Side-chain changes in an antibody Fv modelled against a TF-B3 domain-containing protein

The target is a TF-B3 domain-containing protein from Acereae, and the sequence used may cover just one domain. The site spans strands, loops and helical segments, and mixes charged side chains with nonpolar patches.

Target sequence: MEIFSKFLTETDIKARLTVPTHALMHFNMPVGDNNVELFPRDSDGNEWRFRCYTRPNGHPKPAFTTGWLDFVRVKGLQIGDQVTFSNEDEAGVVPQYRIRATRTITLFGEQHVIDLPQQFAPNA

Starting Fv, with its heavy and light variable domains: VH: EVQLVQSGAEVKKPGSSVKVSCKASGYTFNTLIISWVRQAPGQGLEWMGEIDAIYGSTYYAQKFQGRVTITADESTSTAYMELSSLRSEDTAVYYCAREPTIKLLSKLYWGQGTLVTVSS VL: NFMLTQPHSVSESPGKTVTISCTRSSGSFGRRYVQWYQQRPGSAPTTVIYRNNRRQSGVPDRFSGSIDSSSNSASLTISGLKTEDEADYYCQSSDSSGTIKVFGGGTKLTVL

A model of the two together, with the target as the first chain:
């Protein structure tokens, strides 16, 4: 089940992934907490560690902070690329999150959506 | 290879504070998470808290909430842990550790430890 | 909060296999990762297993980790025991948010 999909902005590339507020209901954020760690798997089979942070008061404005900029670097993400965040285990209790990074390219006058592979080594 | 180098041993009196430093050296552009773990003599490991060095976000074990302050200076690749209102039971070796933003084969790095002795 | 319970000590002969258990008092291991750390006397801890069953770089393949959901326990298994494996071993996991960490009490492995 897709949780959210978005095209990346300058803020998403340079600072943090701004996440739609409706996605929070899928993250099992403990009541009264303002963060949760998520471990999505990408299309290369790599598992990532993201911290989803919300503001302690006011509007939630959730974001992926910790881990996100490493994902941007390793995948070579650019403004206008698309990320899709989903849960594959709809029947189970434990979420099986997936993150898919894609780019639209033109080959021989036709548009194609491609998965972005790992382009750089992860930080040690 | 990344190394974590901690400040030297300290002897403190009850009621005072201690600030331990942890400098990341080697080729690393970002220290994303620095954790602090202590070990009293003859005892096990006890997690104290962590900081995301880029965002400054901190998380503390409930036992230390109100007494511990973890900070970071990304420009010098140095994290700090300050523990206040020291008691004799705070005598321990204090470790910093770098947790990567987990990938396939990311390495976890530990500092050499800093002995803090609290004697009355 | 929750606790991680380990046996205080285990022993086994060189060449044999040992399993160190780690039982979680509340919440499910299936929802949060388990790490395993090795600590030799006088040294800082080092990671041997992360994310349940992944070996840290440089750790021999005779070290393995597993989860048993039915008993809510994790296990570190060391086959082909060597005298250099003699150390303290700690399991570690996190709370429901994934941000607050807890260590087990530690297990002293003796290789006789």
């Amino acid at each position: 089940m897709e949780i959210f999909s978005k095209f990346l902005t300058e803020t998403d590339i340079k600072a943090r992934l701004t996440v739609p507020t409706h996605a929070l209901m899928h993250f099992n954020m403990p009541v009264g907490d303002n963060n949760v760690e998520l471990f999505p798997r990408d299309s290369d089979g790599n598992e990532w560690r993201f911290r989803c942070y919300t503001r302690p008061n006011g509007h939630p404005k959730p974001a992926f902070t910790t881990g996100w900029l490493d994902f941007v670097r390793v995948k070579g993400l650019q403004i206008g690329d698309q990320v899709t965040f989903s849960n594959e285990d709809e029947a189970g209790v434990v979420p099986q999150y997936r993150i898919r990074a894609t780019r639209t390219i033109t080959l021989f006058g036709e548009q194609h959506v491609i998965d972005l592979p790992q382009q750089f080594a992860p930080n040690a | 290879e990344v190394q974590l180098v901690q400040s030297g041993a300290e002897v403190k009196k009850p009621g005072s504070s201690v600030k331990v430093s942890c400098k990341a050296s080697g080729y690393t552009f970002n220290t994303l998470i620095i954790s602090w773990v202590r070990q009293a003599p003859g005892q096990g490991l006890e997690w104290m808290g962590e900081i995301d060095a880029i965002y400054g976000s901190t998380y503390y074990a409930q036992k230390f909430q109100g007494r511990v302050t973890i900070t970071a200076d990304e420009s010098t690749s140095t994290a700090y842990m300050e523990l206040s209102s020291l008691r004799s039971e705070d005598t321990a070796v204090y470790y910093c550790a770098r947790e990567p933003t987990i990938k396939l084969l990311s390495k976890l790095y530990w500092g050499q430890g800093t002995l803090v002795t609290v004697s009355s | 909060n929750f606790m991680l319970t380990q046996p205080h000590s285990v022993s086994e002969s060189p060449g044999k296999t040992v399993t160190i258990s780690c039982t979680r008092s509340s919440g499910s291991f299936g929802r949060r990762y388990v790490q395993w750390y090795q600590q030799r006397p006088g040294s800082a801890p080092t990671t041997v297993i992360y994310r349940n069953n992944r070996r840290q770089s440089g750790v021999p393949d005779r070290f393995s980790g597993s989860i048993d959901s039915s008993s809510n326990s994790a296990s570190l298994t060391i086959s082909g025991l060597k005298t250099e494996d003699e150390a303290d071993y700690y399991c570690q996991s996190s709370d429901s948010s994934g941000t607050i960490k807890v260590f087990g009490g530690g297990t002293k492995l003796t290789v006789l």

Residues are numbered sequentially along each chain, not by an antibody convention. All structures and effects on binding are computed rather than measured, and reflect how a structure prediction model judges the interface. Each trial modifies the baseline, the best design up to that point.

Trial 1 combines heavy E99D/light S96G. Heavy E99, in CDR-H3, forms a salt bridge with target R49, while light S96, in CDR-L3, grazes target P30 and V36. The variant scores below the baseline and is set aside. It has no reliable placement on the target, so its contacts are unknown. Aspartate keeps the charge but is one methylene shorter and may reach the arginine poorly, although a loop loosened by glycine could also be responsible.

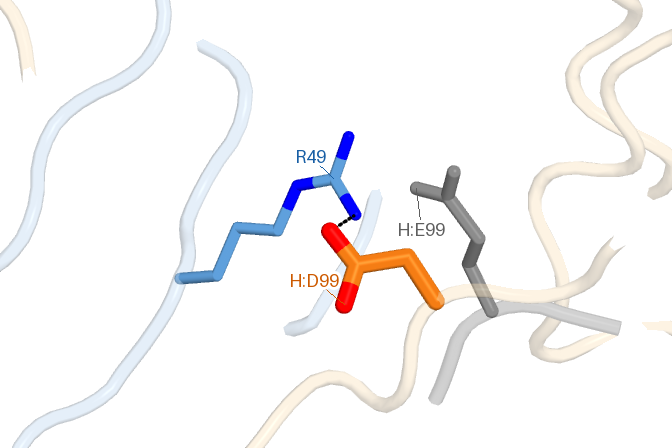
Heavy E99D beside target R49, with the old side chain in gray, the new one in orange and the target in blue. In every panel, a dashed line is a polar contact in that particular model; the text follows the consensus of the predictions, so the two can differ.

Trial 2 makes the single change heavy Y55M in CDR-H2, where the tyrosine hydrogen bonds to the backbone of target A15 and rests against target T65. Predicted binding is reduced, and the tyrosine stays. The modelled complex is uncertain, but methionine has neither a flat ring nor a hydroxyl, which suggests that hydrophobic bulk alone is insufficient here.

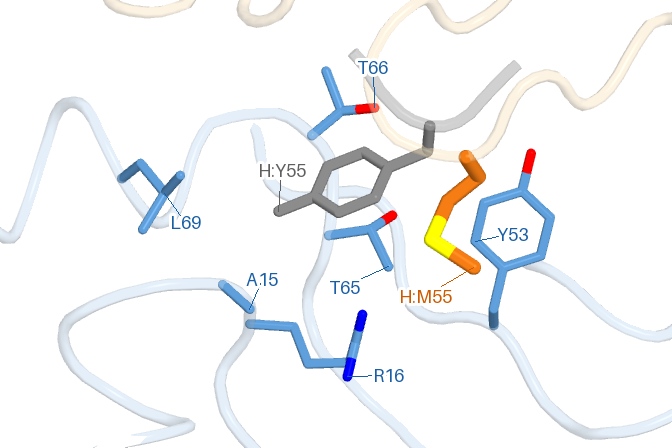
Heavy Y55M with target A15, R16, Y53, T65, T66 and L69.

In trial 3, heavy E99Y/I102V replaces the salt-bridge partner of target R49 and shortens a CDR-H3 isoleucine that brushes target E47 and W48. The pair underperforms in silico and is dropped. No dependable binding geometry emerges. As with aspartate, weakened pairing with the arginine is a plausible cause, though neither trial isolates heavy position 99.

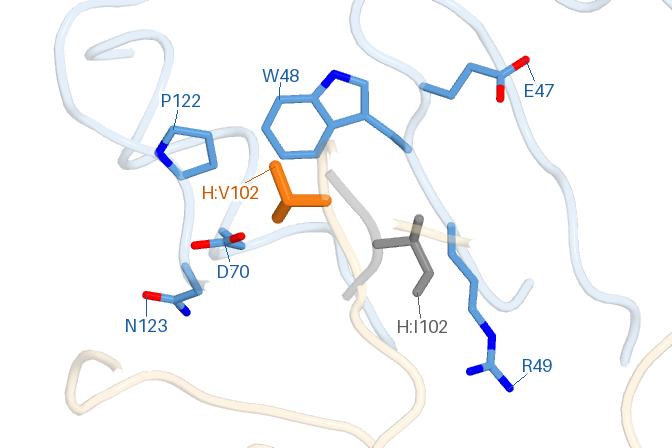
Heavy I102V with target E47, W48, R49, D70, P122 and N123.

Trial 4 tests heavy E50D/light R51I. Heavy E50, in CDR-H2, pairs with target R51 while lying near the like-charged target E37. Light R51, in CDR-L2, lies against target E47 and forms a salt bridge with it. Predicted affinity decreases, so the baseline stands. The variant cannot be positioned with confidence. Shortening one charged side chain and removing the other's charge may disrupt both ion pairs.

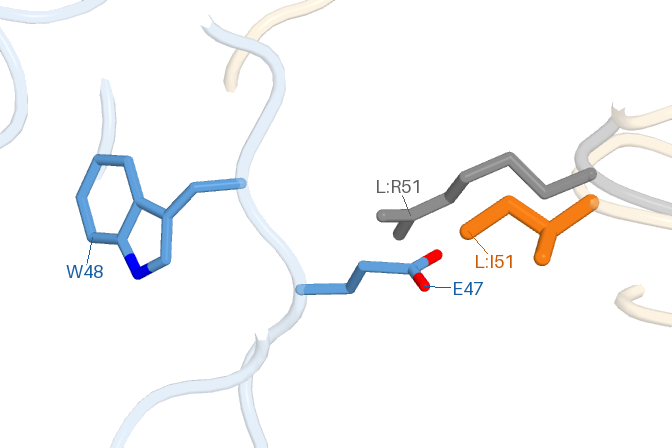
Light R51I, overlaid on the baseline pose, with target E47 and W48.

Trial 5, heavy Y55D/light R32Y, changes the tyrosine that meets target A15 and T65, along with a CDR-L1 arginine that hydrogen bonds to the backbone of target E37. The combination is computed to be unfavorable and is not kept. Its interface is unresolved, but a short, charged aspartate seems a poor substitute for the packing surface of a ring.

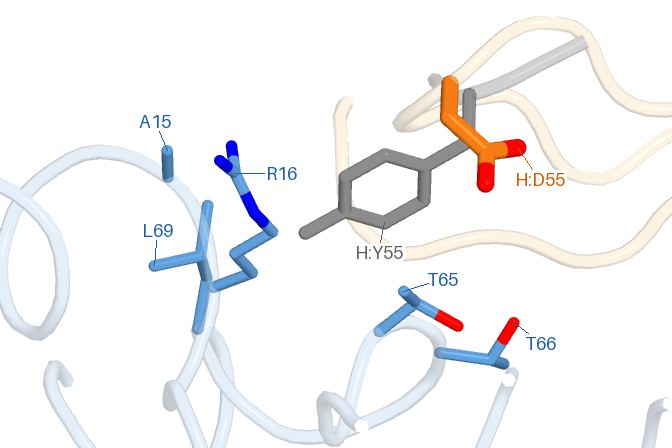
Heavy Y55D with target A15, R16, T65, T66 and L69.

Trial 6 introduces heavy K107T/light R32S. The CDR-H3 lysine only skims target A124, and the arginine has its bond to the target E37 backbone. Predicted binding is essentially unchanged, and the baseline is retained. Neither new residue keeps a steady contact, and heavy T101 loses its packing with target G67. However, light R51 now meets target F39, and light R54 forms a salt bridge with target E47. Either these gains offset the losses or the arginine's hydrogen bond contributes little.

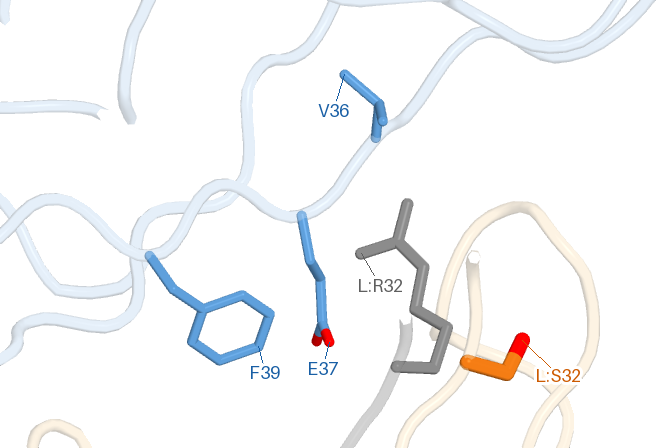
Light R32S with target V36, E37 and F39.

Trial 7 pairs heavy Y55N/light G30S, altering the tyrosine at target A15 and T65 and a CDR-L1 glycine in marginal contact with target V94. The variant scores below the baseline and is discarded. Its orientation on the target is unclear. Asparagine can donate a hydrogen bond but probably lacks the tyrosine's reach and surface, and the serine may add a cost of its own.

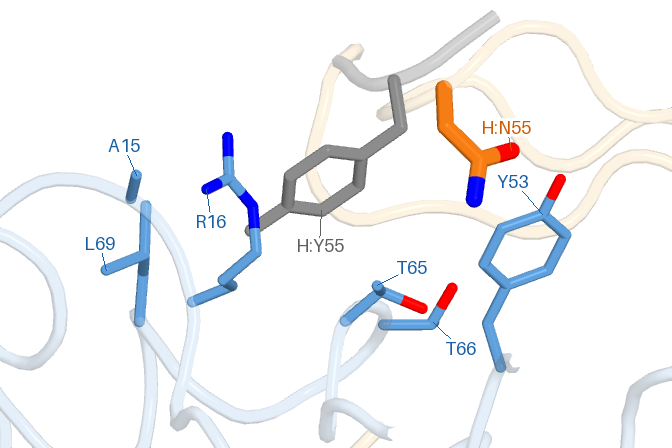
Heavy Y55N with target A15, R16, Y53, T65, T66 and L69.

Trial 8 makes heavy N30F/light R54W, in CDR-H1 and CDR-L2 respectively, where neither original residue consistently touches the target. Predicted binding is improved, and both changes enter the baseline. Heavy F30 lies against target R73 on a helix, whereas light W54 finds no steady partner. Heavy T28 also gains contact with target N123, heavy T31 gains a backbone hydrogen bond to target D70, and heavy K103 comes near the like-charged target R41. A ring against the arginine's long side chain may help seat CDR-H1, although the effects of the two changes cannot be separated.

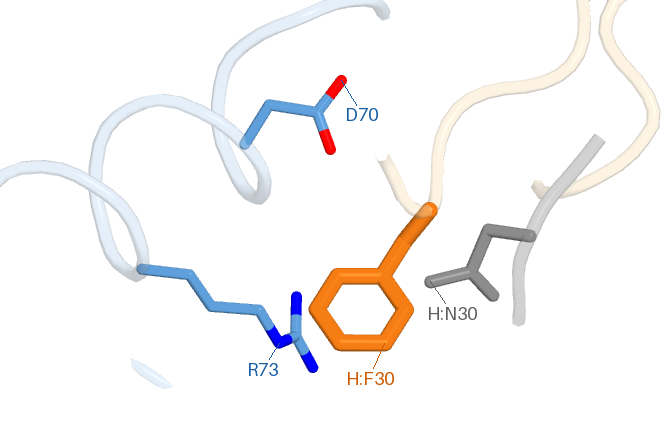
Heavy N30F with target D70 and R73.

In trial 9, heavy F30H/L105H replaces the phenylalanine on target R73 and a CDR-H3 leucine that contacts target N123. Predicted affinity decreases, and neither histidine is adopted. There is no trustworthy model of the new contacts. Both changes put a more polar group in place of a nonpolar one, which may weaken packing at either position.

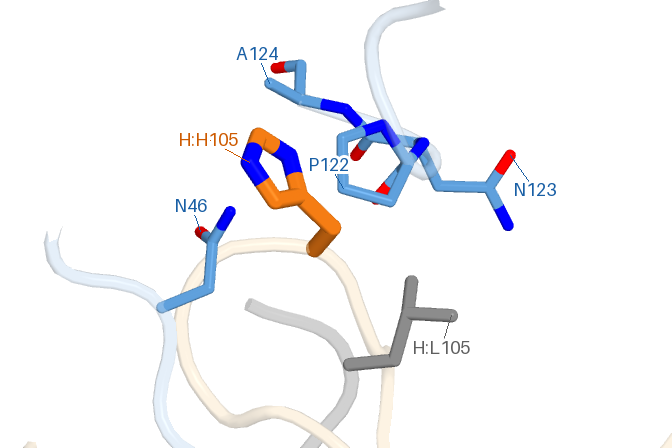
Heavy L105H, overlaid on the baseline pose, with target N46, P122, N123 and A124.

Trial 10 is heavy T31S alone. This CDR-H1 threonine hydrogen bonds to target D70 through both backbone and side chain. The variant scores far above the baseline and replaces it. Serine keeps both bonds, so its own contacts do not explain the gain. Nearby, heavy T28 adds a backbone hydrogen bond to target R73, heavy F29 reaches target N123, and heavy F30 reaches target L69. Heavy K103 is no longer close to target R41, while packing is lost between light R51 and target F39 and between light T99 and target R51. Removing the threonine's methyl group may let the loop settle more closely against the helix.

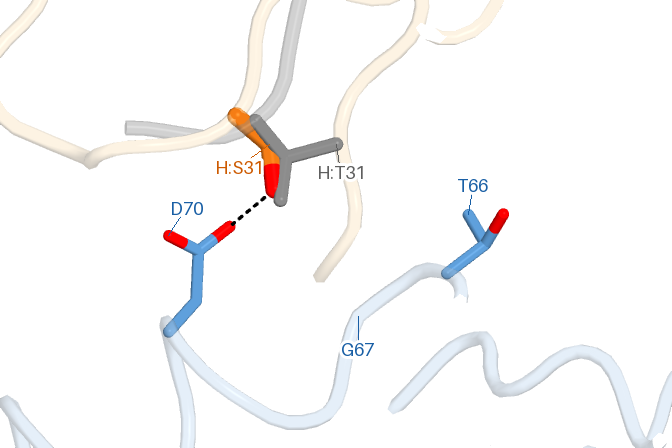
Heavy T31S with target T66, G67 and D70.

Trial 11 examines heavy F30K/light Y33F. Heavy F30 sits against target L69 and R73, with a backbone hydrogen bond to target D70. Light Y33, in CDR-L1, contacts target F39, E47 and V94 and hydrogen bonds to that glutamate. The pair is computed to be strongly unfavorable and is rejected. The bound arrangement is poorly defined. Lysine would bring a positive charge near target R73, and phenylalanine lacks the hydroxyl for target E47, so either change could be costly.

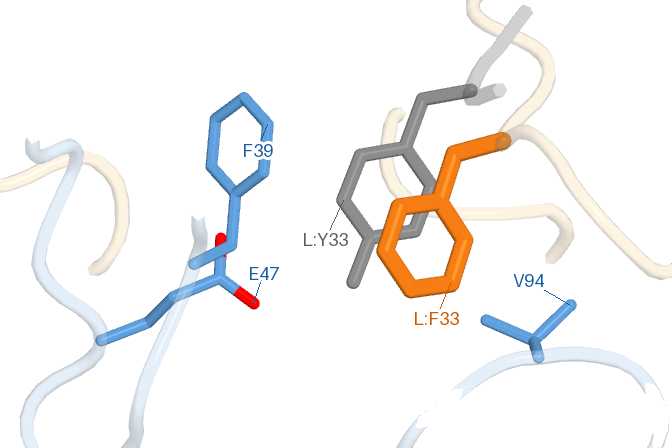
Light Y33F with target F39, E47 and V94.

Trial 12 applies heavy F29Y/I54T. The CDR-H1 phenylalanine touches target D70, V74, P122 and N123, and the CDR-H2 isoleucine rests on target L69. The variant outperforms the baseline in silico, and both changes are carried forward. Heavy Y29 lies against target R73 and F120 and hydrogen bonds to that arginine's backbone, while heavy T54 only grazes target L69. Heavy F30 trades its contact with target L69 and its backbone bond to target D70 for packing against target D70, V74 and F120. Heavy T28 loses its bond to target R73. The new tyrosine hydroxyl may anchor an arrangement that gathers both rings around target F120, though the threonine could also contribute.

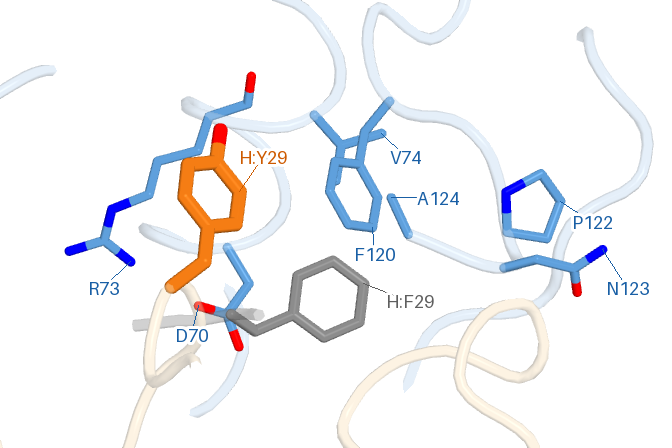
Heavy F29Y with target D70, R73, V74, F120, P122, N123 and A124.

Trial 13 reverses a CDR-H3 charge with heavy K103E. In this baseline the lysine is again near target R41, and it lies against target E47, sharing a backbone-to-backbone hydrogen bond. Predicted affinity stays about level, and the lysine remains. Glutamate preserves that bond, adds another to the target E47 backbone and removes the like-charge pairing, but loses the packing. The main-chain contact may matter more here than the sign of the charge.

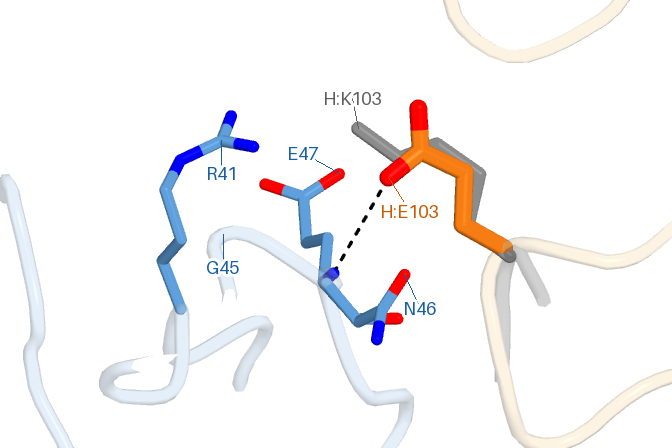
Heavy K103E with target R41, G45, N46 and E47.

Trial 14 makes heavy Y27F/light S96V, at residues that lightly touch target F120 and P30 respectively. The variant scores about the same as the baseline and is not taken up. Heavy F27 has no steady contact, light V96 packs against target P30, and heavy L105 gains contact with target A124. These nonpolar contacts are perhaps too peripheral to matter much.

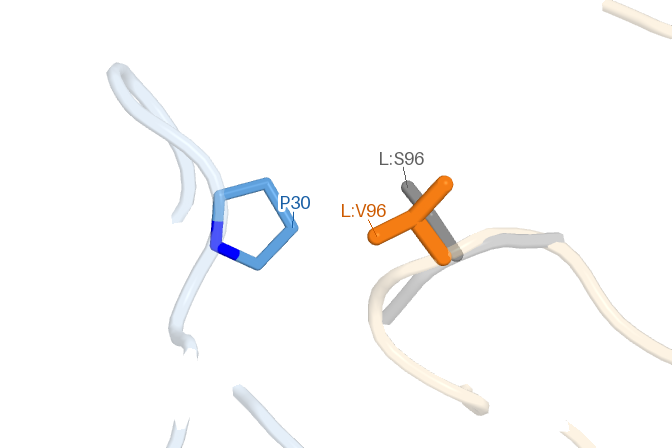
Light S96V with target P30.

Trial 15, heavy Y55S/L104G, shrinks the tyrosine at target A15 and T65 and a CDR-H3 leucine that rests on target P122. Predicted binding is sharply reduced, and the baseline is kept. No well-defined complex is obtained. Loss of packing in two loops is a likely cause, possibly compounded by the flexibility of glycine.

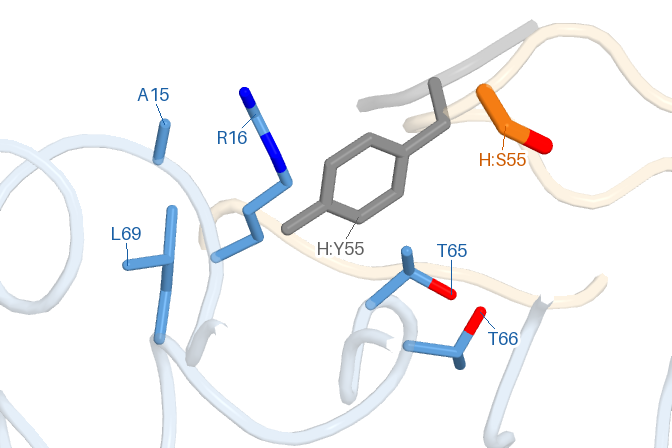
Heavy Y55S with target A15, R16, T65, T66 and L69.

The best design overall comes from trial 12 and carries heavy F29Y/N30F/T31S/I54T with light R54W. It scores far above the starting Fv, and its interface is predicted with confidence.

Final sequence: VH: EVQLVQSGAEVKKPGSSVKVSCKASGYTYFSLIISWVRQAPGQGLEWMGEIDATYGSTYYAQKFQGRVTITADESTSTAYMELSSLRSEDTAVYYCAREPTIKLLSKLYWGQGTLVTVSS VL: NFMLTQPHSVSESPGKTVTISCTRSSGSFGRRYVQWYQQRPGSAPTTVIYRNNWRQSGVPDRFSGSIDSSSNSASLTISGLKTEDEADYYCQSSDSSGTIKVFGGGTKLTVL

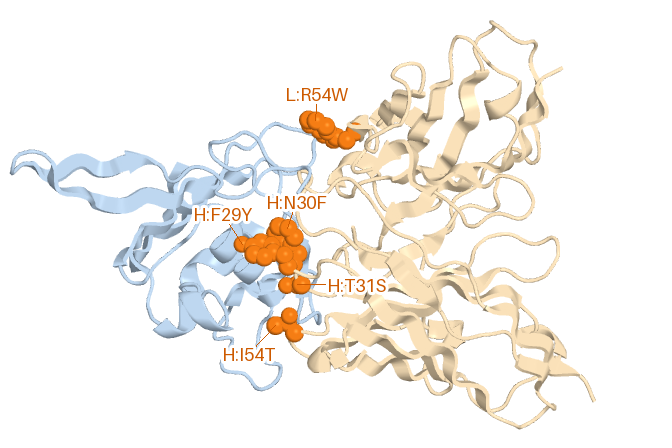
The whole final complex, with the target in pale blue, the binder in pale orange and side chains that differ from the start as orange spheres.

Against this target, the predictions favor aromatic side chains at heavy positions 29 and 30, facing target R73, V74 and F120, followed by a small hydrogen-bonding residue at heavy 31 for target D70. Serine there is the only gain traced to a single change. They also favor tyrosine at heavy 55 for target A15 and T65: every replacement scores lower, although only methionine is tested alone.

Across the charged part of the site, the favored designs keep glutamates at heavy 50 and 99 for target R49 and R51, and arginine at light 51 and tyrosine at light 33 for target E47 and F39. This evidence comes from paired changes and is less certain. Heavy 27, 103 and 107 and light 32 appear to tolerate the substitutions tried, as light 96 tolerates valine. The predictions argue against shortening or neutralizing the salt-bridge partners, removing the ring at heavy 55 or the hydroxyl at light 33, and replacing the nonpolar side chains at heavy 30, 104 and 105 with polar or very small ones.